Designing a small helical binder against a bacterial nucleotidyltransferase domain

The target was a nucleotidyltransferase domain-containing protein from Bacteria, possibly one domain of a longer chain, with the sequence: MDMERKNKILNELKREIIAILGPKFAKLILFGSHARGEEKEFSDIDLLLLVREELADEEREKIYNTVSNISLKNDVVISLIDYPAAIFNSFNTPFLQSIKEEGLEI

The starting binder, a 72-residue minibinder, had the sequence: MSFLEEHREITEGDDESLRPLREEIEILRELGLGDRGIARRVVSILNILARRTRDRPRRRAIFALAEAVARQ

Computed backbone of the complex, before any changes:
């Protein structure tokens, strides 16, 4: 998948996430093999969604349904993790280490 | 039964591949996340660990653990 197609997919997803979350949305970060330029065909697109407040069950359902719909529409696998922005900004956990070093804000 | 009591193999085991997850759980606990919030992040991290695990029986075991945590 070329970079232009990938950017189109991710921008569409970001717009829909912002529409669902409004002020809860803080940041969307690409990480993993796609951020490192090491992706293989069918590599998951790994996304960290930073949120300012924990998502309500309804909001979470809408977000993950949106991810699923965009994944099916574009024949890609998107793996999205929502994560507290306050923790990301204040702590350096083992999970967050590589994302902070190699992640690309979308 | 709490997530921590049901999944002690994650929190108390010697498995080095689970060390990042154990450290994450400790931090999330200190910050006051409830069991559901912790469990959701555990599922996400286990899926990433499984994808990075080349030994197929081990990878399948980690995916199965993620599924078990997701169901409670």
């Amino acid at each position: 998948m070329d970079m232009e197609r990938k950017n189109k997919i991710l921008n569409e997803l970001k717009r829909e996430i912002i529409a669902i979350l409004g002020p809860k949305f803080a940041k969307l970060i690409l990480f993993g093999s796609h951020a490192r330029g090491e992706e293989k065909e069918f590599s998951d697109i790994d996304l960290l969604l930073l949120v300012r407040e924990e998502l309500a069950d309804e909001e979470r359902e809408k977000i993950y349904n949106t991810v699923s719909n965009i994944s099916l529409k574009n024949d890609v696998v998107i793996s999205l993790i929502d994560y507290p922005a306050a923790i990301f900004n204040s702590f350096n956990t083992p999970f967050l280490q590589s994302i902070k070093e190699e992640g690309l804000e979308i | 039964m709490s997530f921590l009591e049901e999944h002690r193999e994650i929190t108390e085991g010697d498995d080095e591949s689970l060390r990042p997850l154990r450290e994450e759980i400790e931090i999330l606990r200190e910050l006051g996340l409830g069991d559901r919030g912790i469990a959701r992040r555990v599922v996400s991290i286990l899926n990433i660990l499984a994808r990075r695990t080349r030994d197929r029986p081990r990878r399948r075991a980690i995916f199965a653990l993620a599924e078990a945590v997701a169901r409670q």

The structures here are models, and every change in binding is a computed prediction that nobody has measured.

The first mutant carried R40W. As long as this replacement was included, the binder was predicted to track the baseline, here the starting design, closely. Position 40 sits on the binder's third helix. The original arginine lay against the target's R60, placing two positive charges side by side. Tryptophan removed that clash of charge, covered both R60 and Y64 of the target, and formed a hydrogen bond to the target's D82. The binder's R51 also picked up a hydrogen bond to the target's S79. These look like gains, yet they brought no predicted benefit, and the contacts don't show what offset them. The baseline kept its arginine at 40.

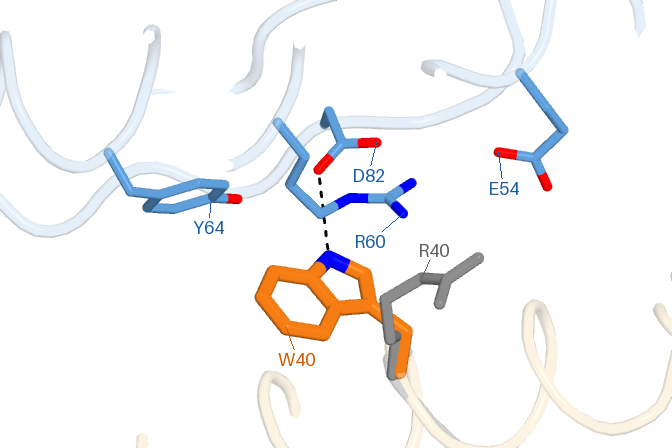
Close-up of R40W, with the old side chain in gray, the new one in orange, and target residues E54, R60, Y64 and D82 in blue. Throughout, dashed lines are the polar contacts of just the one model drawn; the discussion ignores those that don't recur across predictions.

The next mutant carried S44Y. Its status: predicted affinity improved over the baseline. Position 44 is also on helix 3, one turn along from position 40. The serine there was small and touched only the target's I81. Tyrosine reached much further, resting against F31, S79, L80, I81 and F95 of the target, and its side chain made a hydrogen bond to the backbone of S79. The likely reason for the gain is that a large aromatic ring covers far more of this mostly greasy patch than serine can, while its hydroxyl still finds a polar partner. S44Y was carried forward into the baseline.

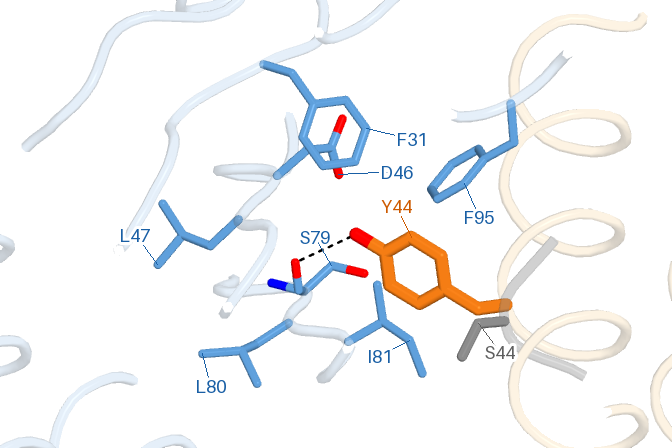
Close-up of S44Y, showing the old and new side chains with target residues F31, D46, L47, S79, L80, I81 and F95.

Position 40 then came up again, this time as R40H on the baseline that already held Y44. The change seemed to help, with stronger binding predicted. The arginine had again been pressed against the target's R60, like charge to like. In its place, histidine formed hydrogen bonds to R60, Y64 and D82 of the target and lay against R60, Y64 and I81. The binder's Y44 also gained a hydrogen bond to S79. A plausible reading is that histidine eased the repulsion while offering a polar ring to polar neighbors. Tryptophan had also removed the arginine's charge, but it made only one hydrogen bond here and brought no predicted gain. The two were tried on different baselines, so the comparison between them is suggestive only. R40H joined the baseline.

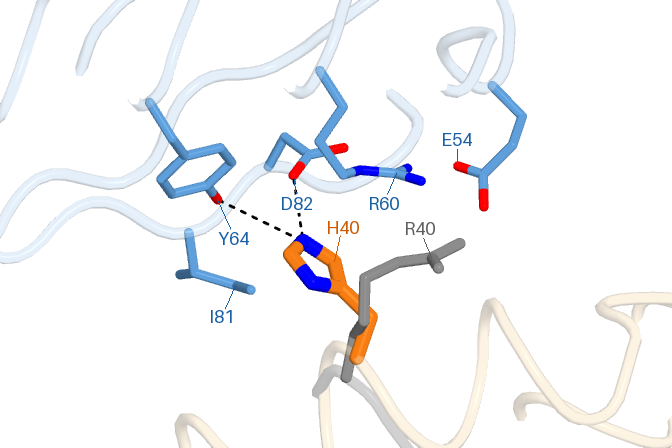
Close-up of R40H, showing the old and new side chains with target residues E54, R60, Y64, I81 and D82.

The following mutant carried Q72R. With it in place, the binder was expected to match the baseline. Position 72 is the binder's last residue, in a loop beyond the fourth helix. Neither the glutamine nor the arginine held any steady contact with the target. Adding a positive charge this far from the interface probably gave the target little to respond to. The baseline kept its glutamine.

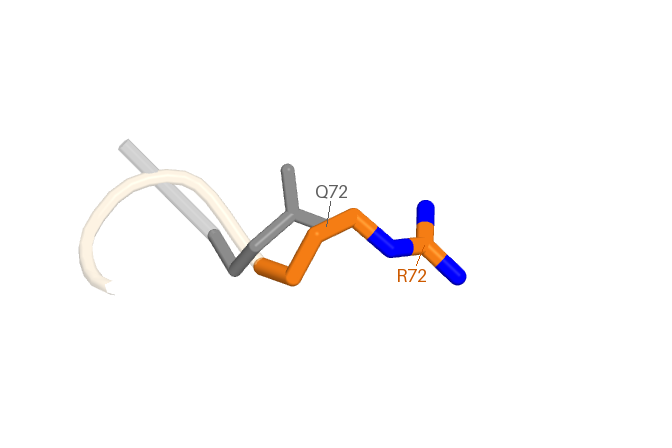
Close-up of Q72R, where no target residue is close enough to be drawn.

Next came R51L. As long as this replacement was included, the binder was predicted to underperform the baseline. Position 51 lies further along helix 3, where the arginine formed salt bridges with two target acids, D44 and D46, and also lay against D44. Leucine kept no steady contact with the target at all. The likely cause is the loss of positive charge beside a pair of negative ones, which an uncharged, greasy side chain cannot replace. R51 stayed in the baseline.

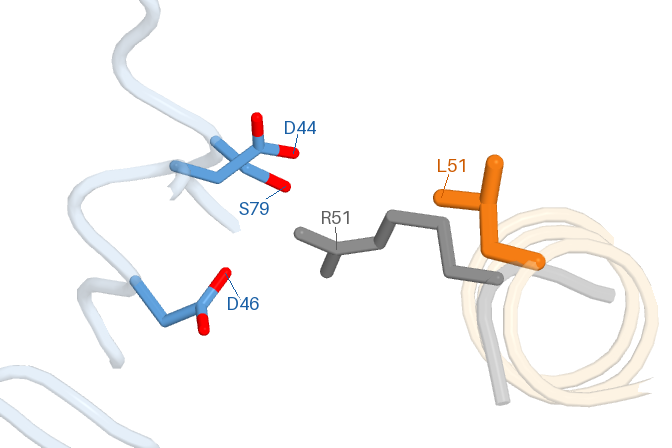
Close-up of R51L, showing the old and new side chains with target residues D44, D46 and S79.

The mutant after that carried G37N. Its status: computed affinity improved over the baseline. Position 37 is near the start of helix 3. Glycine, having no side chain to speak of, had only a marginal contact with the target's E54. Asparagine made a hydrogen bond to the target's R60. Elsewhere, the binder's L33, in the loop before the helix, came to rest against the target's I87. The gain probably owes something to a polar side chain meeting R60 where there had been none, though the new contact at L33 may have contributed too. N37 was carried forward alongside H40 and Y44.

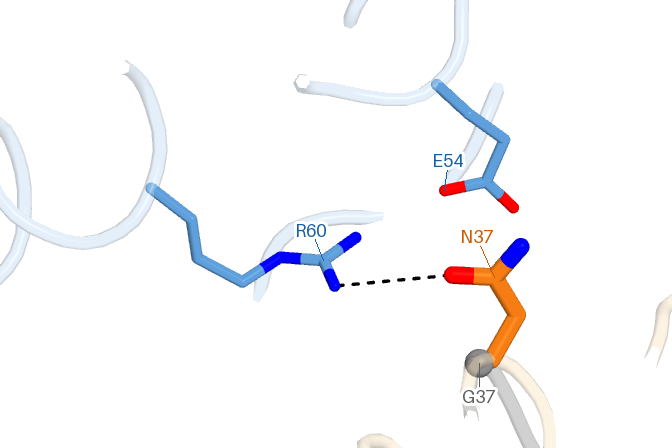
Close-up of G37N, showing the old and new residues with target residues E54 and R60.

I45V was next. The change seemed to hurt, and badly, with a large predicted loss of binding. Position 45 is on helix 3, beside the tyrosine at 44, and its isoleucine sat against the target's F95. Valine did the same. The replacement is only slightly smaller and equally greasy, so a little lost bulk against the phenylalanine is the obvious suspect. Still, the listed contact was unchanged, and it does not explain a drop of this size. I45 remained in the baseline.

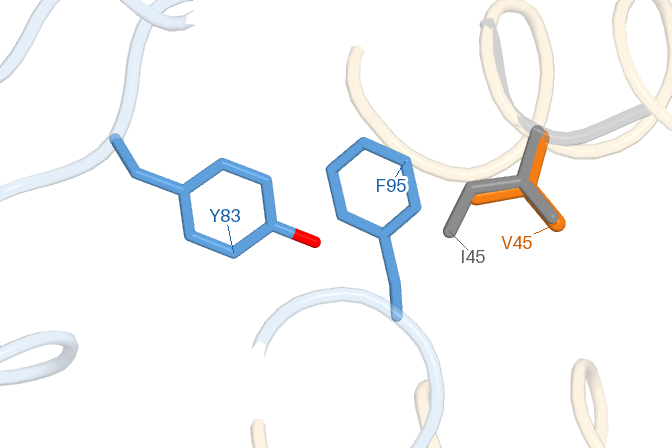
Close-up of I45V, showing the old and new side chains with target residues Y83 and F95.

The next mutant carried R22I. With it in place, the binder was modelled to match the baseline. Position 22 is on helix 2, only one residue from E23, which does touch the target. Yet neither arginine nor isoleucine at 22 made a steady contact. Swapping a charged side chain for a greasy one probably mattered little because the target was out of reach. The arginine was kept.

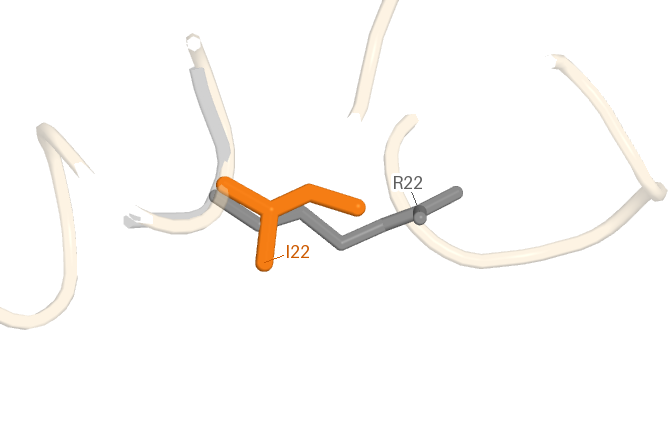
Close-up of R22I, where no target residue is close enough to be drawn.

R71A followed. As long as it was included, the binder was predicted to track the baseline closely. Position 71 is at the end of helix 4, and the arginine there had no steady target contact to lose. Alanine, small and uncharged, made none either. The simplest inference is that this charge was not contributing to the interface. The baseline was unchanged.

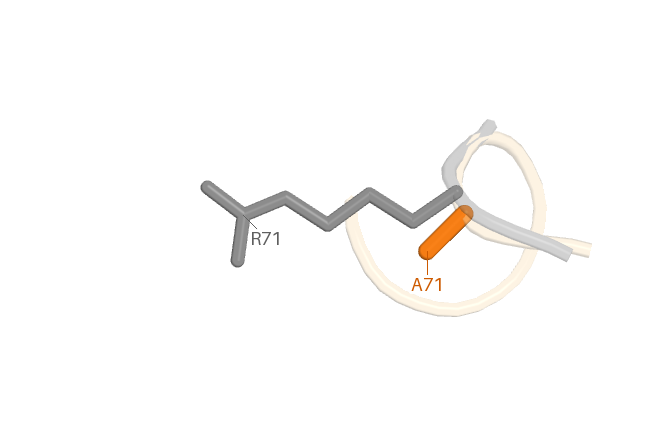
Close-up of R71A, where no target residue is close enough to be drawn.

Then came E12A, on helix 1. Its status: predicted affinity retained from the baseline. This replacement removed a negative charge rather than a positive one, but the setting was similar. The glutamate had no steady contact with the target, and neither did the alanine. With no partner nearby, the acid probably had little to offer. E12 stayed.

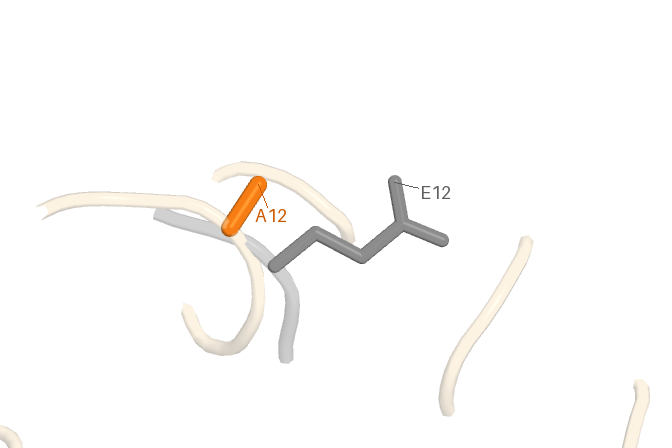
Close-up of E12A, where no target residue is close enough to be drawn.

Q72R was then tried a second time, now on a baseline that included N37. The change seemed to do nothing to predicted binding, just as before. Both the glutamine and the arginine at the binder's end again lacked a steady target contact, which fits the idea that this position lies outside the interface. Q72 was kept once more.

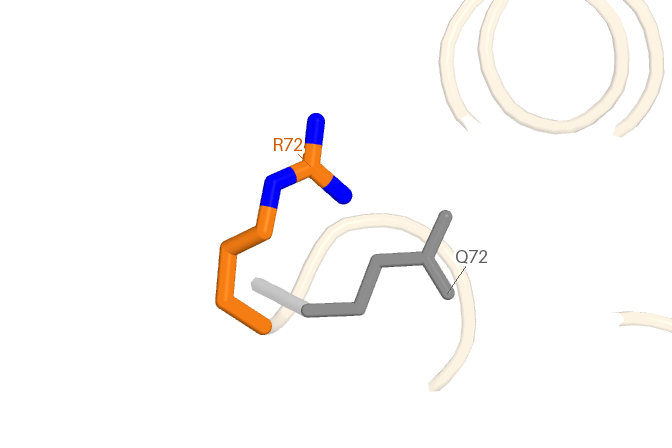
Close-up of Q72R, tried on the later baseline, where no target residue is close enough to be drawn.

The next mutant carried E24P. With this replacement in place, the binder was expected to underperform the baseline by a wide margin. Position 24 is on helix 2, facing the target's 93 to 95 stretch. There the glutamate made hydrogen bonds to Y83, T93 and the backbone of F95, and lay against T93 and F95. With proline, the modelling no longer settled on a reliable placement of the binder, so no new contacts can be read. Proline cannot supply the glutamate's polar, charged group, and it also tends to disrupt helices. Either could be at fault, and this mutant alone cannot separate them. E24 stayed in the baseline.

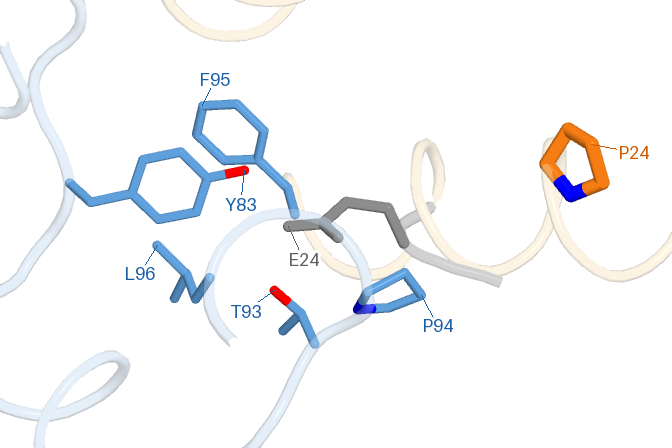
Close-up of E24P, with the variant laid onto the earlier design's pose and target residues Y83, T93, P94, F95 and L96 drawn.

P57R came next. As long as it was included, the binder was predicted to track the baseline closely. Position 57 is on helix 4, and its proline had no steady contact with the target. The longer, positively charged arginine found none either, so it probably had no acidic partner within reach. The proline was kept.

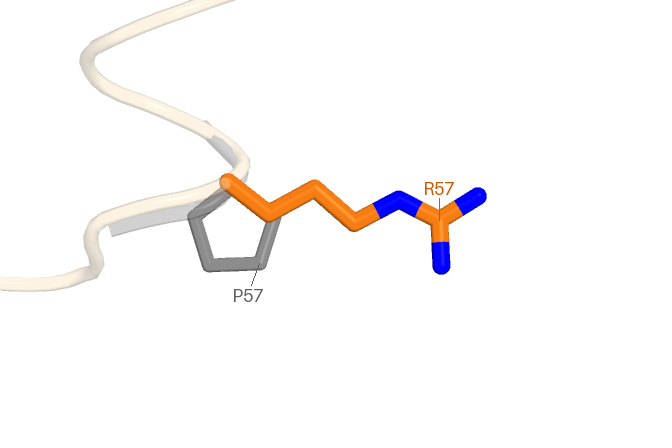
Close-up of P57R, where no target residue is close enough to be drawn.

The following mutant carried R41F. Its status: predicted affinity strongly diminished versus the baseline. Position 41 sits on helix 3 next to H40. Its arginine formed salt bridges with E54 and D82 of the target, made a hydrogen bond to the backbone of D82, and lay against I81 and Y83, all despite being close to the positively charged R60. Phenylalanine gave up every one of those contacts and rested on F95 instead. The binder's E23 also lost its contact with P94, and Y44 lost both its hydrogen bonds to S79. The likely root is the loss of a positive charge between two acids, which a greasy ring cannot make good. R41 remained.

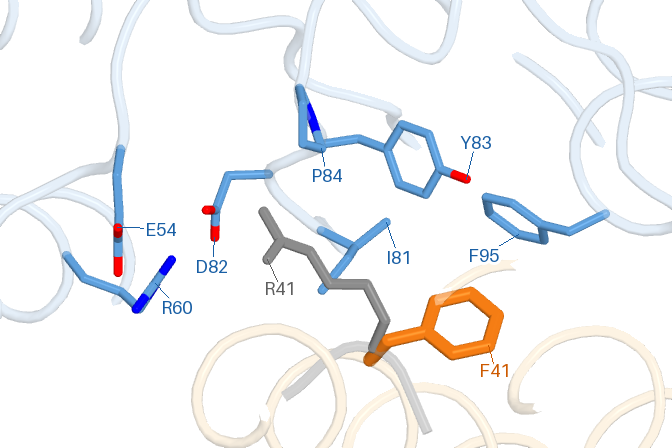
Close-up of R41F, showing the old and new side chains with target residues E54, R60, I81, D82, Y83, P84 and F95.

Position 24 returned with E24K. The change seemed to hurt, with a large predicted loss. The glutamate's hydrogen bonds to Y83, T93 and the backbone of F95 were again what stood to be lost, and again the modelling gave no dependable placement for the variant. Lysine is long and polar and is well tolerated in helices, so helix disruption is an unlikely explanation here. It does carry the opposite charge, which suggests that this spot calls for an acid and not just any polar side chain. The glutamate was kept.

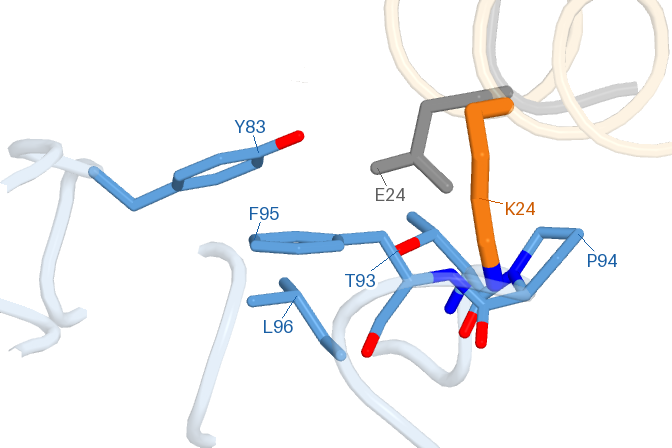
Close-up of E24K, with the variant laid onto the earlier design's pose and target residues Y83, T93, P94, F95 and L96 drawn.

Next was Y44D, at the position where tyrosine had replaced serine. With aspartate in place, the binder was predicted to underperform the baseline. The tyrosine had covered F31, S79, L80, I81 and F95 and made hydrogen bonds to S79. The binder's new aspartate touched only I81 and sat near the target's D82, negative beside negative. Some neighbors compensated: the binder's R51 gained a hydrogen bond to S79, R52 formed a salt bridge with the target's D46, and R41 reached P84. On the other side, H40 lost its contacts with Y64 and I81, and R41 lost its contact with I81. A small, charged side chain on a greasy patch close to another acid is the probable cause. Y44 stayed in the baseline.

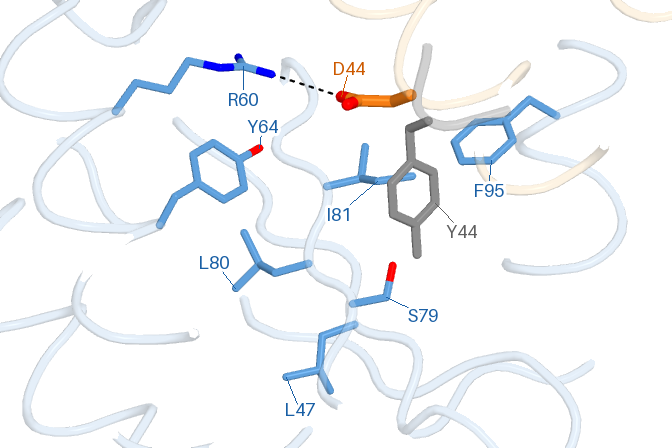
Close-up of Y44D, showing the old and new side chains with target residues L47, R60, Y64, S79, L80, I81 and F95.

R41W followed. As long as this replacement was included, the binder was predicted to fall far behind the baseline. Tryptophan was better placed than phenylalanine had been, lying against L48, I81, Y83 and F95 of the target. It still lost the salt bridges to E54 and D82 and the hydrogen bond to the backbone of D82. Hydrogen bonds elsewhere went too, from E24 to Y83, from H40 to R60 and from Y44 to S79. Broad aromatic contact apparently did not make up for the missing positive charge. The arginine was retained.

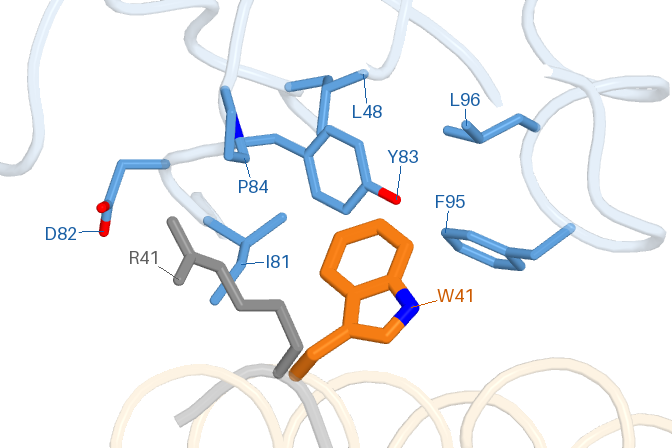
Close-up of R41W, showing the old and new side chains with target residues L48, I81, D82, Y83, P84, F95 and L96.

The same position was then given R41N. Its status: computed affinity strongly diminished versus the baseline. Asparagine is polar, so it might have kept some hydrogen bonding, but it is shorter than arginine and carries no charge. The modelling found no trustworthy placement for this variant, so its contacts cannot be described. The result is consistent with a need for positive charge facing E54 and D82, since polarity alone did not suffice. R41 stayed.

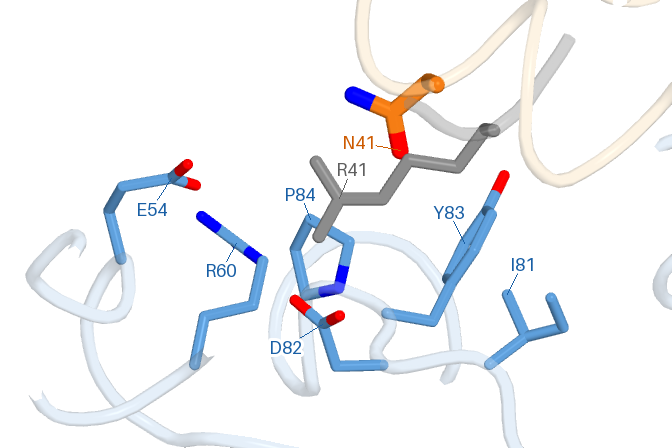
Close-up of R41N, showing the old and new side chains with target residues E54, R60, I81, D82, Y83 and P84.

Position 24 was also given E24L. The change seemed to hurt, again with a large predicted loss. Leucine is fairly close to glutamate in size and suits a helix, but it is greasy and cannot form the hydrogen bonds that linked the glutamate to Y83, T93 and the backbone of F95. Once more the binder could not be placed with any assurance. The missing polar, acidic group is the likeliest reason, and it fits the proline and lysine results as well. E24 was kept.

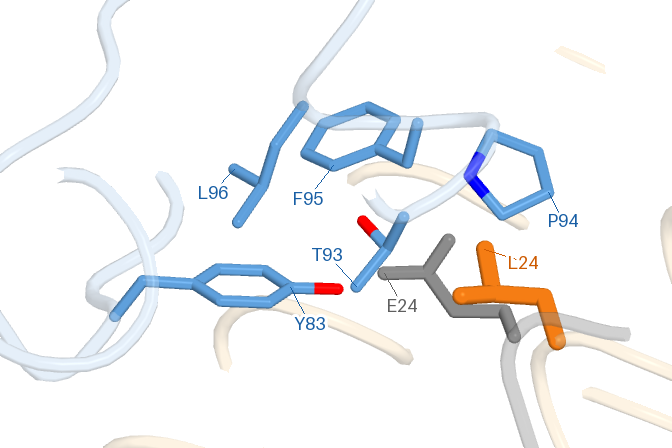
Close-up of E24L, with the variant laid onto the earlier design's pose and target residues Y83, T93, P94, F95 and L96 drawn.

The best design overall was therefore the starting binder with S44Y, R40H and G37N together, predicted to bind far better than the start, with the sequence: MSFLEEHREITEGDDESLRPLREEIEILRELGLGDRNIAHRVVYILNILARRTRDRPRRRAIFALAEAVARQ

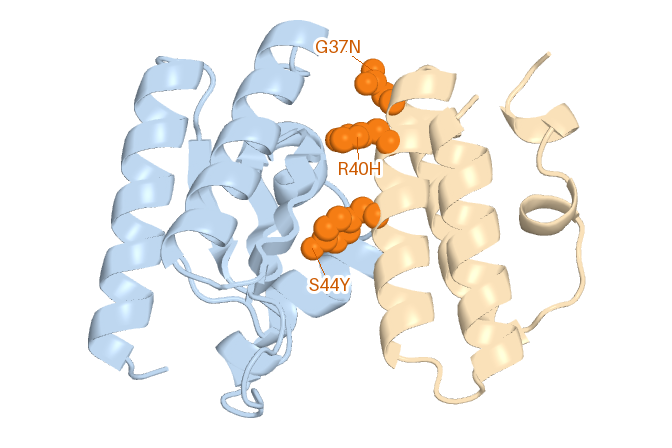
The whole final complex, with the target in pale blue, the binder in pale orange, and the side chains that differ from the start shown as orange spheres.

Taken together, the predictions favor a binder that matches its charges to this target's and fills the greasy surface between them. Helix 3 carries most of the interface. Position 41 should stay arginine, facing the target's E54 and D82: two aromatic residues and a neutral polar one were all predicted to be far worse. Position 51 also favors arginine, beside the target's D44 and D46, although leucine was the only alternative tried. On helix 2, position 24 calls for glutamate, and proline, lysine and leucine all carried large predicted losses.

Between those charged anchors, position 44 favors a large aromatic side chain that can also form a hydrogen bond. Tyrosine was predicted to beat both the smaller serine and the acidic aspartate, over a patch made of F31, L80, I81 and F95. Position 45 favors isoleucine against F95, and even a slight trim to valine was predicted to be costly, for reasons the contacts leave open. Near the target's R60, neutral or weakly basic polar residues look better than a full positive charge: histidine at 40 and asparagine at 37 were both favored, while tryptophan at 40 only held level on the earlier baseline.

The things to avoid follow from this: greasy or neutral replacements for the arginines that face the target's acids, an acid at position 44 near D82, and any loss of the glutamate at 24. Positions 12, 22, 57, 71 and 72 made no steady contact, and the single changes tried there left predicted binding about where it was, so they offer little leverage on affinity.